The target was the phosphocarrier protein HPr from Anaerolineaceae.

Target sequence: MKELNIYLNNQSGLHARPAKNFVNFVKEYSSDIAVLHGGKKANGKSLISILTLGVESGSTIKIEITGEDEEAAFSSLKESIEKGLLGE

Starting antibody Fv, numbered sequentially along each chain: VH: EVQLVQSGAEVKKPGESLKISCRGSGYSFTSNTVGWVRQMPGKGLEWMGIIKLNFGDTRYSPSFQGQVTISADKSINTAYLQWSSLKASDTAMYYCARSSHIKVGPGALYEYWGQGTLVTVSS VL: DIQMTQSPSSLSASVGDRVTITCRASQSIGKAFNWYQQKPGKTPKLLIYAASTLQSGVPSRFSGSGSGTDFTLTISSLQPEDFATYYCQQVYGNSPTSFGQGTKVEIK

The two are predicted to dock like this:
């Protein structure tokens, strides 16, 4: 299992466009993707699940990545987030 | 465990140049940014700016824009703070700081702090 | 730029006292707000982020509250190790982050 810890200080948190971009990105990998916030766990490949988390700007989230392609998913997701996948 | 180790204390004269460093050690950095914070003797904390280690992008506090240069060497996990011409008013403690989180947006969450570099500038 | 104003600038208190420190932002910042502690001669330490979330390892006597412009740090029963200077920090949006001027908590 690989994990990413994210501090979201963008305008929208994890709603609307950032949420859609995230889901579309991670759907390309076979690994299971979980997003954790405030003691809740969401399926990272489900837009409805992500939106239900209610992640606001100024929040932290953890992304857990588990599967055969977890190293590739971790590296690509980390780079994509650094390049603005979730906004800037 | 993440550690931030700063270069040692400096005693300088006005007009001299200086470059101080902040090196991360332990496990690889989880954050893509390093911040610099000034604390003048007996005063509060002042944010100076940040650098994104992966891209070299910097953002400065308006108070420090043009006064210092922030740079990095990603290959050795090191950020730098540099003056071309020191003034007596640059006498302060300088901290570097980072988060264990990858930042999205310009804000800063400083979980880890270097030990500080004391810079003394006097005639 | 967003100005952060702390109150009081200093206070004297005894061990066991309830201590309250406030910070006011010059505009609404939601919960994009942190508290730090700095003991004399030591590096700053993150206490609270997102206005009310305790950093790992921070004692439960510390609590944070507020949203928008007004924020409060409370120490429910002051301990000897809590004598320090406390700084608030705003981290709102595209604004450059800034610290309040600090509140020094001293032994009475």
């Amino acid at each position: 299992m690989k994990e990413l810890n994210i501090y979201l200080n963008n305008q929208s948190g994890l709603h609307a466009r950032p949420a859609k971009n995230f889901v579309n990105f991670v759907k390309e990998y076979s690994s299971d993707i979980a997003v954790l916030h405030g003691g809740k766990k969401a399926n990272g490949k489900s837009l409805i699940s992500i939106l239900t988390l209610g992640v606001e700007s100024g929040s932290t989230i953890k992304i857990e990545i588990t599967g055969e392609d977890e190293e590739a998913a971790f590296s690509s997701l980390k780079e994509s987030i650094e390049k603005g996948l979730l906004g800037e | 465990e993440v550690q931030l180790v700063q270069s040692g204390a400096e005693v300088k004269k006005p007009g001299e140049s200086l470059k101080i460093s902040c090196r991360g050690s332990g496990y690889s950095f989880t954050s893509n940014t390093v911040g610099w914070v000034r604390q003048m003797p007996g005063k509060g904390l002042e944010w100076m700016g940040i650098i994104k280690l992966n891209f070299g992008d910097t953002r400065y506090s308006p108070s420090f824009q043009g006064q210092v240069t922030i740079s990095a060497d990603k290959s050795i996990n090191t950020a730098y703070l540099q003056w071309s011409s020191l003034k007596a008013s640059d006498t302060a403690m300088y901290y570097c700081a980072r988060s264990s989180h990858i930042k999205v947006g310009p804000g800063a969450l400083y979980e880890y702090w270097g030990q500080g570099t004391l810079v003394t500038v006097s005639s | 730029d967003i100005q952060m104003t702390q109150s009081p600038s200093s206070l004297s208190a005894s061990v066991g006292d309830r201590v309250t420190i406030t910070c006011r932002a010059s505009q609404s910042i939601g919960k994009a707000f942190n508290w730090y502690q700095q003991k004399p001669g030591k590096t700053p330490k993150l206490l609270i982020y997102a206005a009310s979330t305790l950093q790992s390892g921070v004692p439960s006597r510390f609590s944070g509250s507020g949203s928008g412009t007004d924020f409060t740090l409370t120490i429910s029963s002051l301990q000897p190790e809590d004598f320090a200077t406390y700084y608030c920090q705003q981290v709102y949006g595209n604004s450059p982050t800034s610290f309040g001027q600090g509140t020094k908590v001293e032994i009475k």

All structures and binding effects were computed rather than measured, and could be mistaken.

## Design 1: VH L109P

The VH L109P variant was built from the starting antibody, and it was predicted to be the weaker binder. In CDR-H3, the leucine had rested against target Y7. Proline shortened the side chain and constrained the backbone, but the variant could not be placed reliably on HPr, so contacts offered no explanation. The starting antibody remained the current lead.

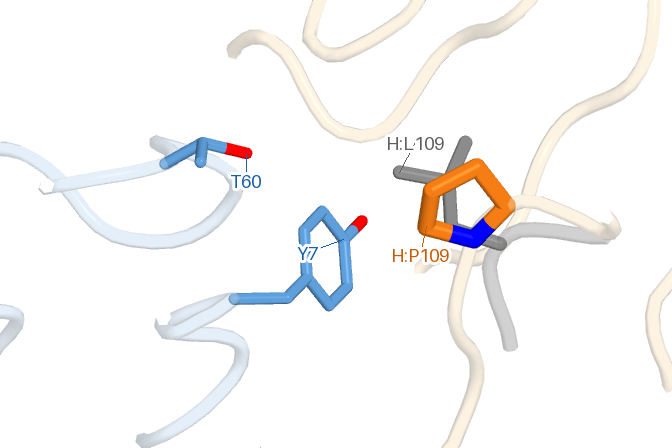
VH L109P beside target Y7 and T60, with the old side chain in gray, the new one in orange and target residues in blue. Dashes in these pictures mark polar contacts in a single prediction; the text follows the consensus of the predictions, so the two can differ.

## Design 2: VH P106Y and L109A

With VH P106Y and L109A, the antibody ranked below the current lead in predicted binding. VH P106 had only grazed target N9 and E88, while VH L109 lay against target Y7. No dependable binding geometry emerged. Adding bulk at one CDR-H3 position or removing it at the other could have been responsible, and both mutations were dropped.

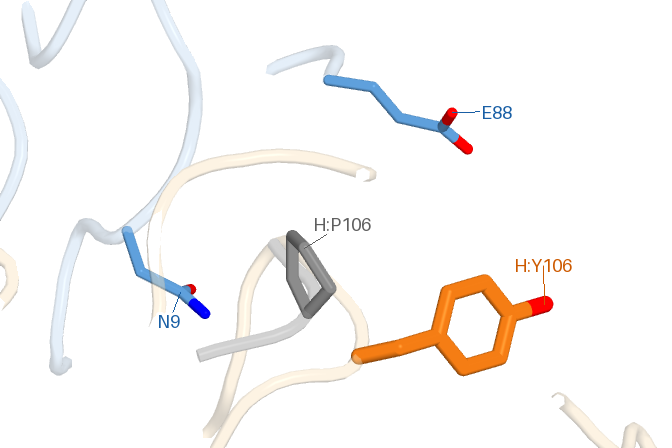
VH P106Y with target N9 and E88.

## Design 3: VH V104D and G105S

After VH V104D and G105S, computed binding was reduced. The valine in CDR-H3 had formed backbone hydrogen bonds with target Y7, N9 and N10, and nestled against L8, N10 and L86. The glycine had made only glancing contact. The new pose was uncertain, but a charge beside two target leucines was a plausible liability. The serine's share could not be separated, and neither mutation was kept.

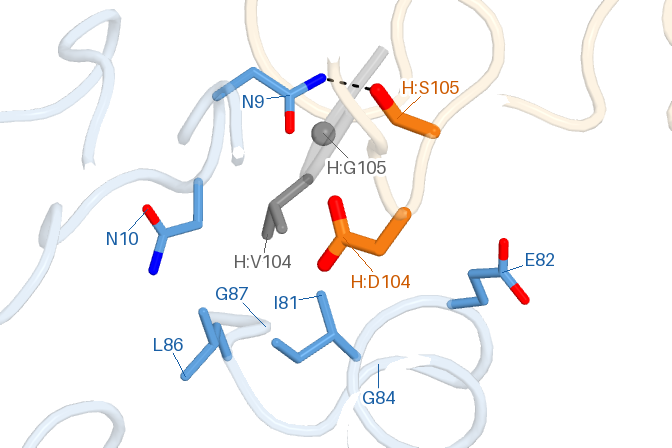
VH V104D and G105S amid target residues including N9, N10 and L86.

## Design 4: VH P106A and G107P

As for VH P106A and G107P, this design was predicted to bind more loosely. Both original CDR-H3 residues had brushed target N9, and the proline also E88. Moving the proline along by one position may have disturbed the loop's turn, although there was no trustworthy pose to show it. The current lead stayed.

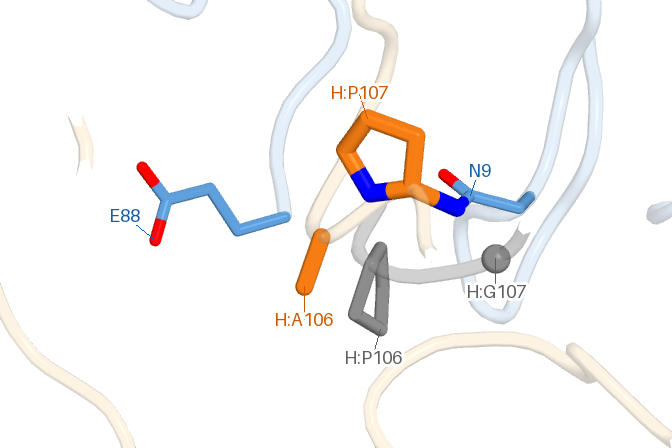
VH P106A and G107P near target N9 and E88.

## Design 5: VH H101T

Against HPr, VH H101T made for a worse predicted binder. This CDR-H3 histidine had lain across target strand residues N5, I6, Y7 and T60. A short, branched threonine perhaps could not cover that surface, but its placement was too uncertain to tell. Histidine was retained.

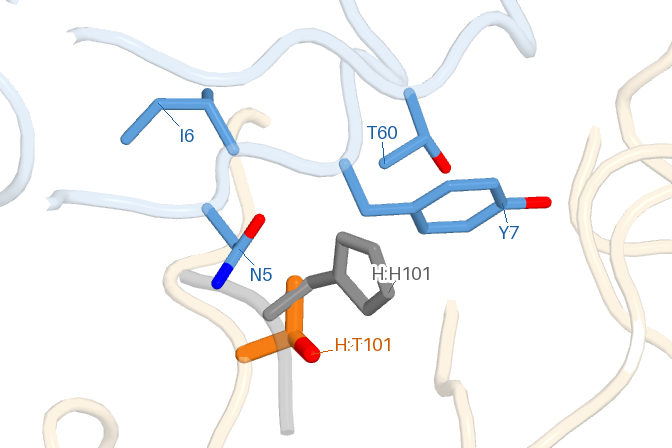
VH H101T with target N5, I6, Y7 and T60.

## Design 6: VH N32R

The model said that VH N32R weakened the interface. In CDR-H1, the asparagine had just reached target E82. Arginine might seem a natural partner for a glutamate, but a salt bridge needs suitable geometry as well as opposite charges. With no reliable pose, the cause stayed open, and the mutation was set aside.

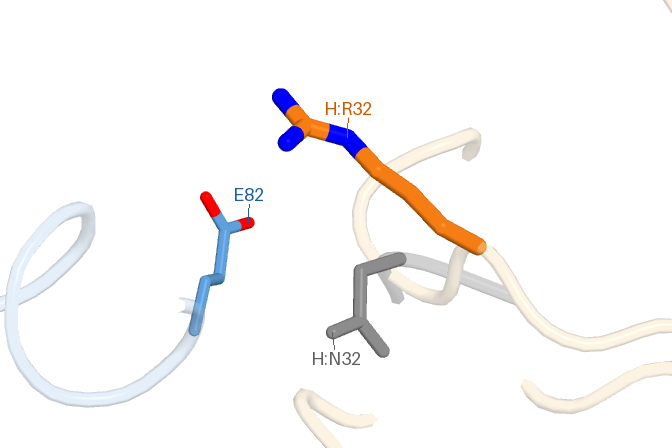
VH N32R beside target E82.

## Design 7: VH K103V

The VH K103V variant was built from the current lead, and it was predicted to be a far stronger binder. The CDR-H3 lysine had hardly met target Y7, whereas valine packed against it. Further along, the VH G107 backbone gained a hydrogen bond to target N9.

Why might valine have helped? It offered the aromatic ring a compact, nonpolar surface, and its preference for extended backbones may have steadied the stretch of loop paired with the target's strand. This design became the current lead.

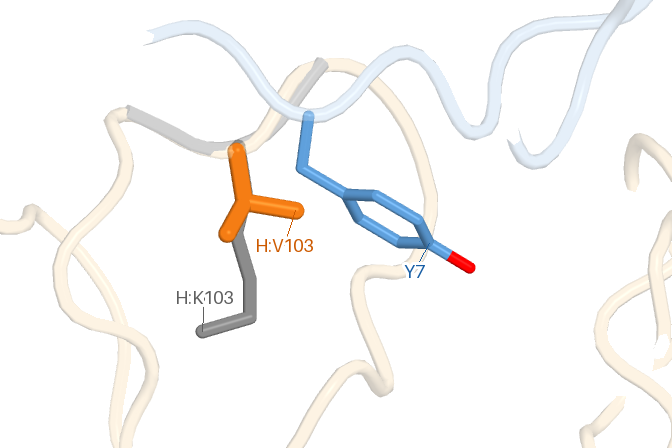
VH K103V beside target Y7.

## Design 8: VH A108G and VL Y92F

With VH A108G and VL Y92F, the antibody ranked above the current lead in predicted binding. In CDR-H3, glycine gave up the alanine's faint contacts with target Y7 and N9. In CDR-L3, the tyrosine had skimmed target N9, while phenylalanine settled against Q11 and S57. VL K31 also gained contact with target E56.

VH V104 lost its hydrogen bonds to the backbone of target N9 and N10, but the backbones of VH V104 and G105 found new ones to N9. Removing the hydroxyl may have let the ring reseat, or glycine may have let the loop adjust. Neither was tested alone, and both were carried forward.

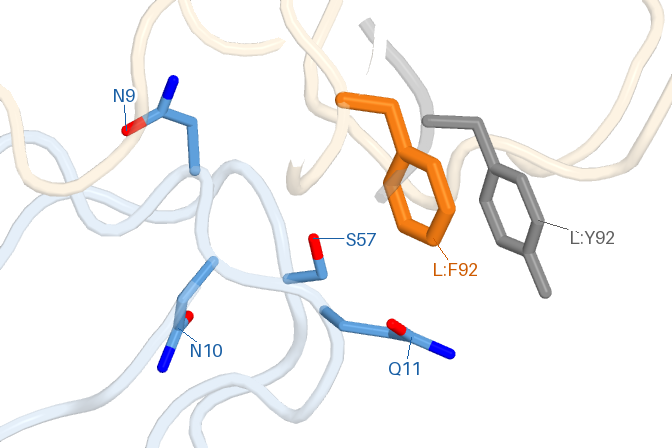
VL Y92F with target N9, N10, Q11 and S57.

## Design 9: VH I102S

After VH I102S, predicted binding was greatly reduced. Serine preserved this CDR-H3 position's backbone hydrogen bonds with target N5 and Y7, but lost the isoleucine's packing against I6 and K78. Backbone pairing was apparently not enough without a substantial nonpolar side chain beside it. Isoleucine stayed.

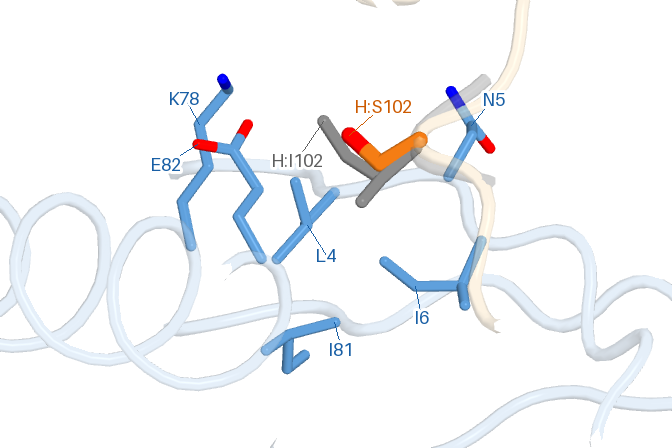
VH I102S among target residues including N5, I6 and K78.

## Design 10: VH H101L

As for VH H101L, it was expected to bind about as well as the current lead. Leucine held on to target N5 and Y7 while letting go of I6 and T60. Taken with the earlier threonine, this suggested that side-chain reach mattered more than histidine's particular chemistry. The mutation was not adopted.

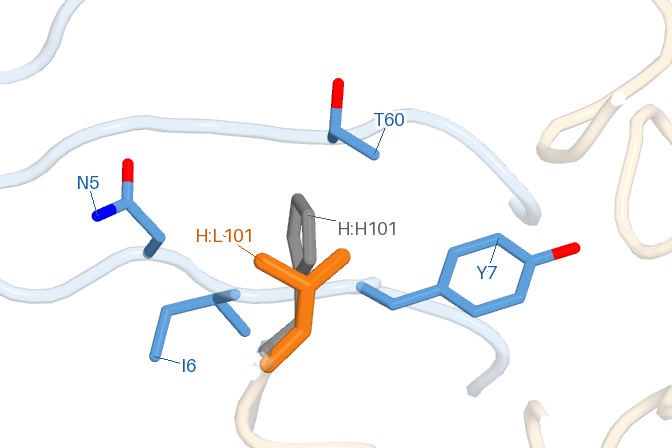
VH H101L with target N5, I6, Y7 and T60.

## Design 11: VL V91K

Against HPr, VL V91K made for a worse binder in the prediction. The CDR-L3 lysine kept the valine's packing and backbone hydrogen bond with target N9, but lost Y7. The hydrogen bonds of VH V104 and G105 reverted to their earlier arrangement, and VL K31 left target E56. A long, charged side chain probably suited the spot beside the ring less well, and valine was retained.

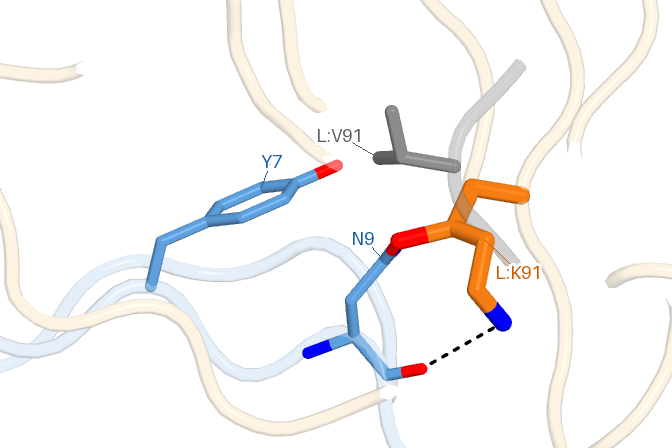
VL V91K with target Y7 and N9.

## Design 12: VH L109Y

The model said that VH L109Y weakened the interface severely. Like leucine, tyrosine packed against target Y7, but VL N34 lost its hydrogen bond to that residue. VL K31 also parted from target E56, and the hydrogen bonds of VH V104 shifted. The larger ring may have crowded the space around target Y7. The current lead stood.

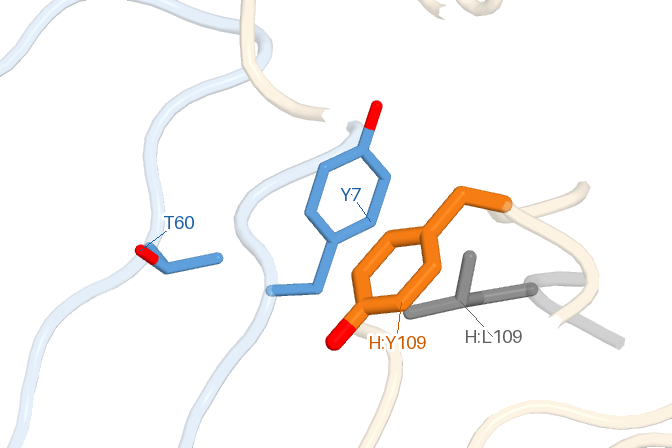
VH L109Y beside target Y7 and T60.

## Design 13: VL Y49W

The VL Y49W variant, built from the current lead, was the weaker predicted binder. Either ring at this framework position leaned on target T60. Elsewhere, VH P106 gained contact with target N9, the VH V104 and G105 hydrogen bonds reverted, and VL K31 lost target E56. The local contact did not explain the decline, and tryptophan was discarded.

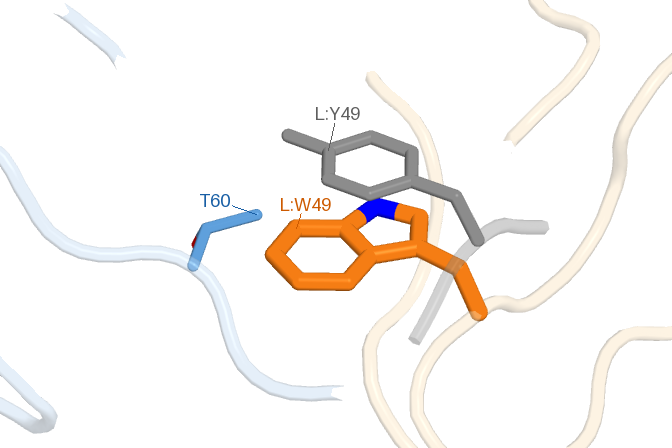
VL Y49W beside target T60.

## Design 14: VH P106I and VL V91F

With VH P106I and VL V91F, the antibody ranked far below the current lead in computed binding. Isoleucine traded a marginal contact with target E88 for one with N9. Phenylalanine retained the valine's contacts with target Y7 and N9, yet hydrogen bonds to them from VL N34 and VH G105, respectively, disappeared, as did the VL K31 contact with target E56. Crowding was again plausible, though either mutation could have contributed. Both were dropped.

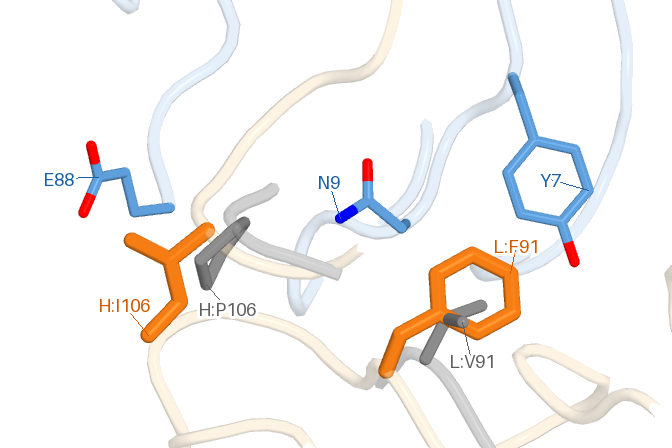
VL V91F and VH P106I with target Y7, N9 and E88.

## Design 15: VH F29L

After VH F29L, predicted binding was essentially unchanged. Neither residue at this CDR-H1 position made lasting contact with HPr, which fitted the neutral result. The current lead kept its phenylalanine.

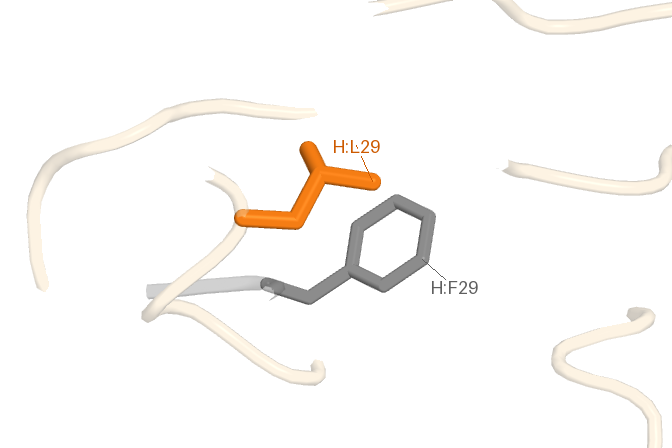
VH F29L, with no target residue close enough to be drawn.

## Design 16: VH L109P

As for VH L109P, now made on the current lead, it was predicted to bind more tightly. Proline maintained the packing against target Y7, which gained a contact from VH S99 and a hydrogen bond from VH S100. VH V104 paired again with the backbone of target N9, replacing the bonds that VH V104 and G105 had acquired, while VH I102 lost target I6.

The same mutation had lowered predicted binding in the first design, so context mattered. Perhaps the neighboring VH G108 now gave the loop freedom to accommodate proline, though no variant isolated that effect. The mutation was kept.

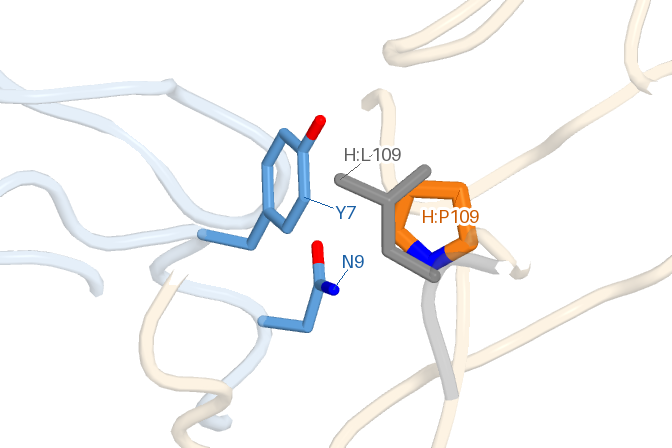
VH L109P with target Y7 and N9.

## What the predictions favored

Design 16 was the best overall, carrying VH K103V, A108G and L109P with VL Y92F, and it was predicted to bind far better than the starting antibody.

Final sequence: VH: EVQLVQSGAEVKKPGESLKISCRGSGYSFTSNTVGWVRQMPGKGLEWMGIIKLNFGDTRYSPSFQGQVTISADKSINTAYLQWSSLKASDTAMYYCARSSHIVVGPGGPYEYWGQGTLVTVSS VL: DIQMTQSPSSLSASVGDRVTITCRASQSIGKAFNWYQQKPGKTPKLLIYAASTLQSGVPSRFSGSGSGTDFTLTISSLQPEDFATYYCQQVFGNSPTSFGQGTKVEIK

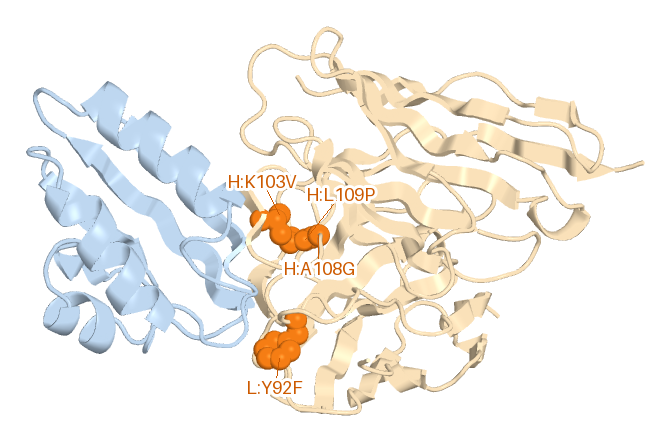
The whole final complex, with the target in pale blue, the binder in pale orange and side chains that differ from the start as orange spheres.

In this confidently modelled interface, VH I102 and V104 paired their backbones with the target stretch from N5 to N10. Around them, VH F55 lay against target E79, E82 and K83, VH R59 formed a salt bridge with target E88, and VL F92 covered target Q11 and S57.

The predictions favored nonpolar side chains along the paired stretch: isoleucine at VH 102 and valine at VH 103 and 104, preceded by histidine or leucine at VH 101. Around target Y7, they favored compact residues, with valine at VL 91 and proline at VH 109, the latter only once the other mutations were present. They disfavored small polar residues at VH 101 and 102, tryptophan at VL 49, arginine at VH 32, and designs that put charge at VH 104 or VL 91, or aromatic bulk at VH 109 or VL 91.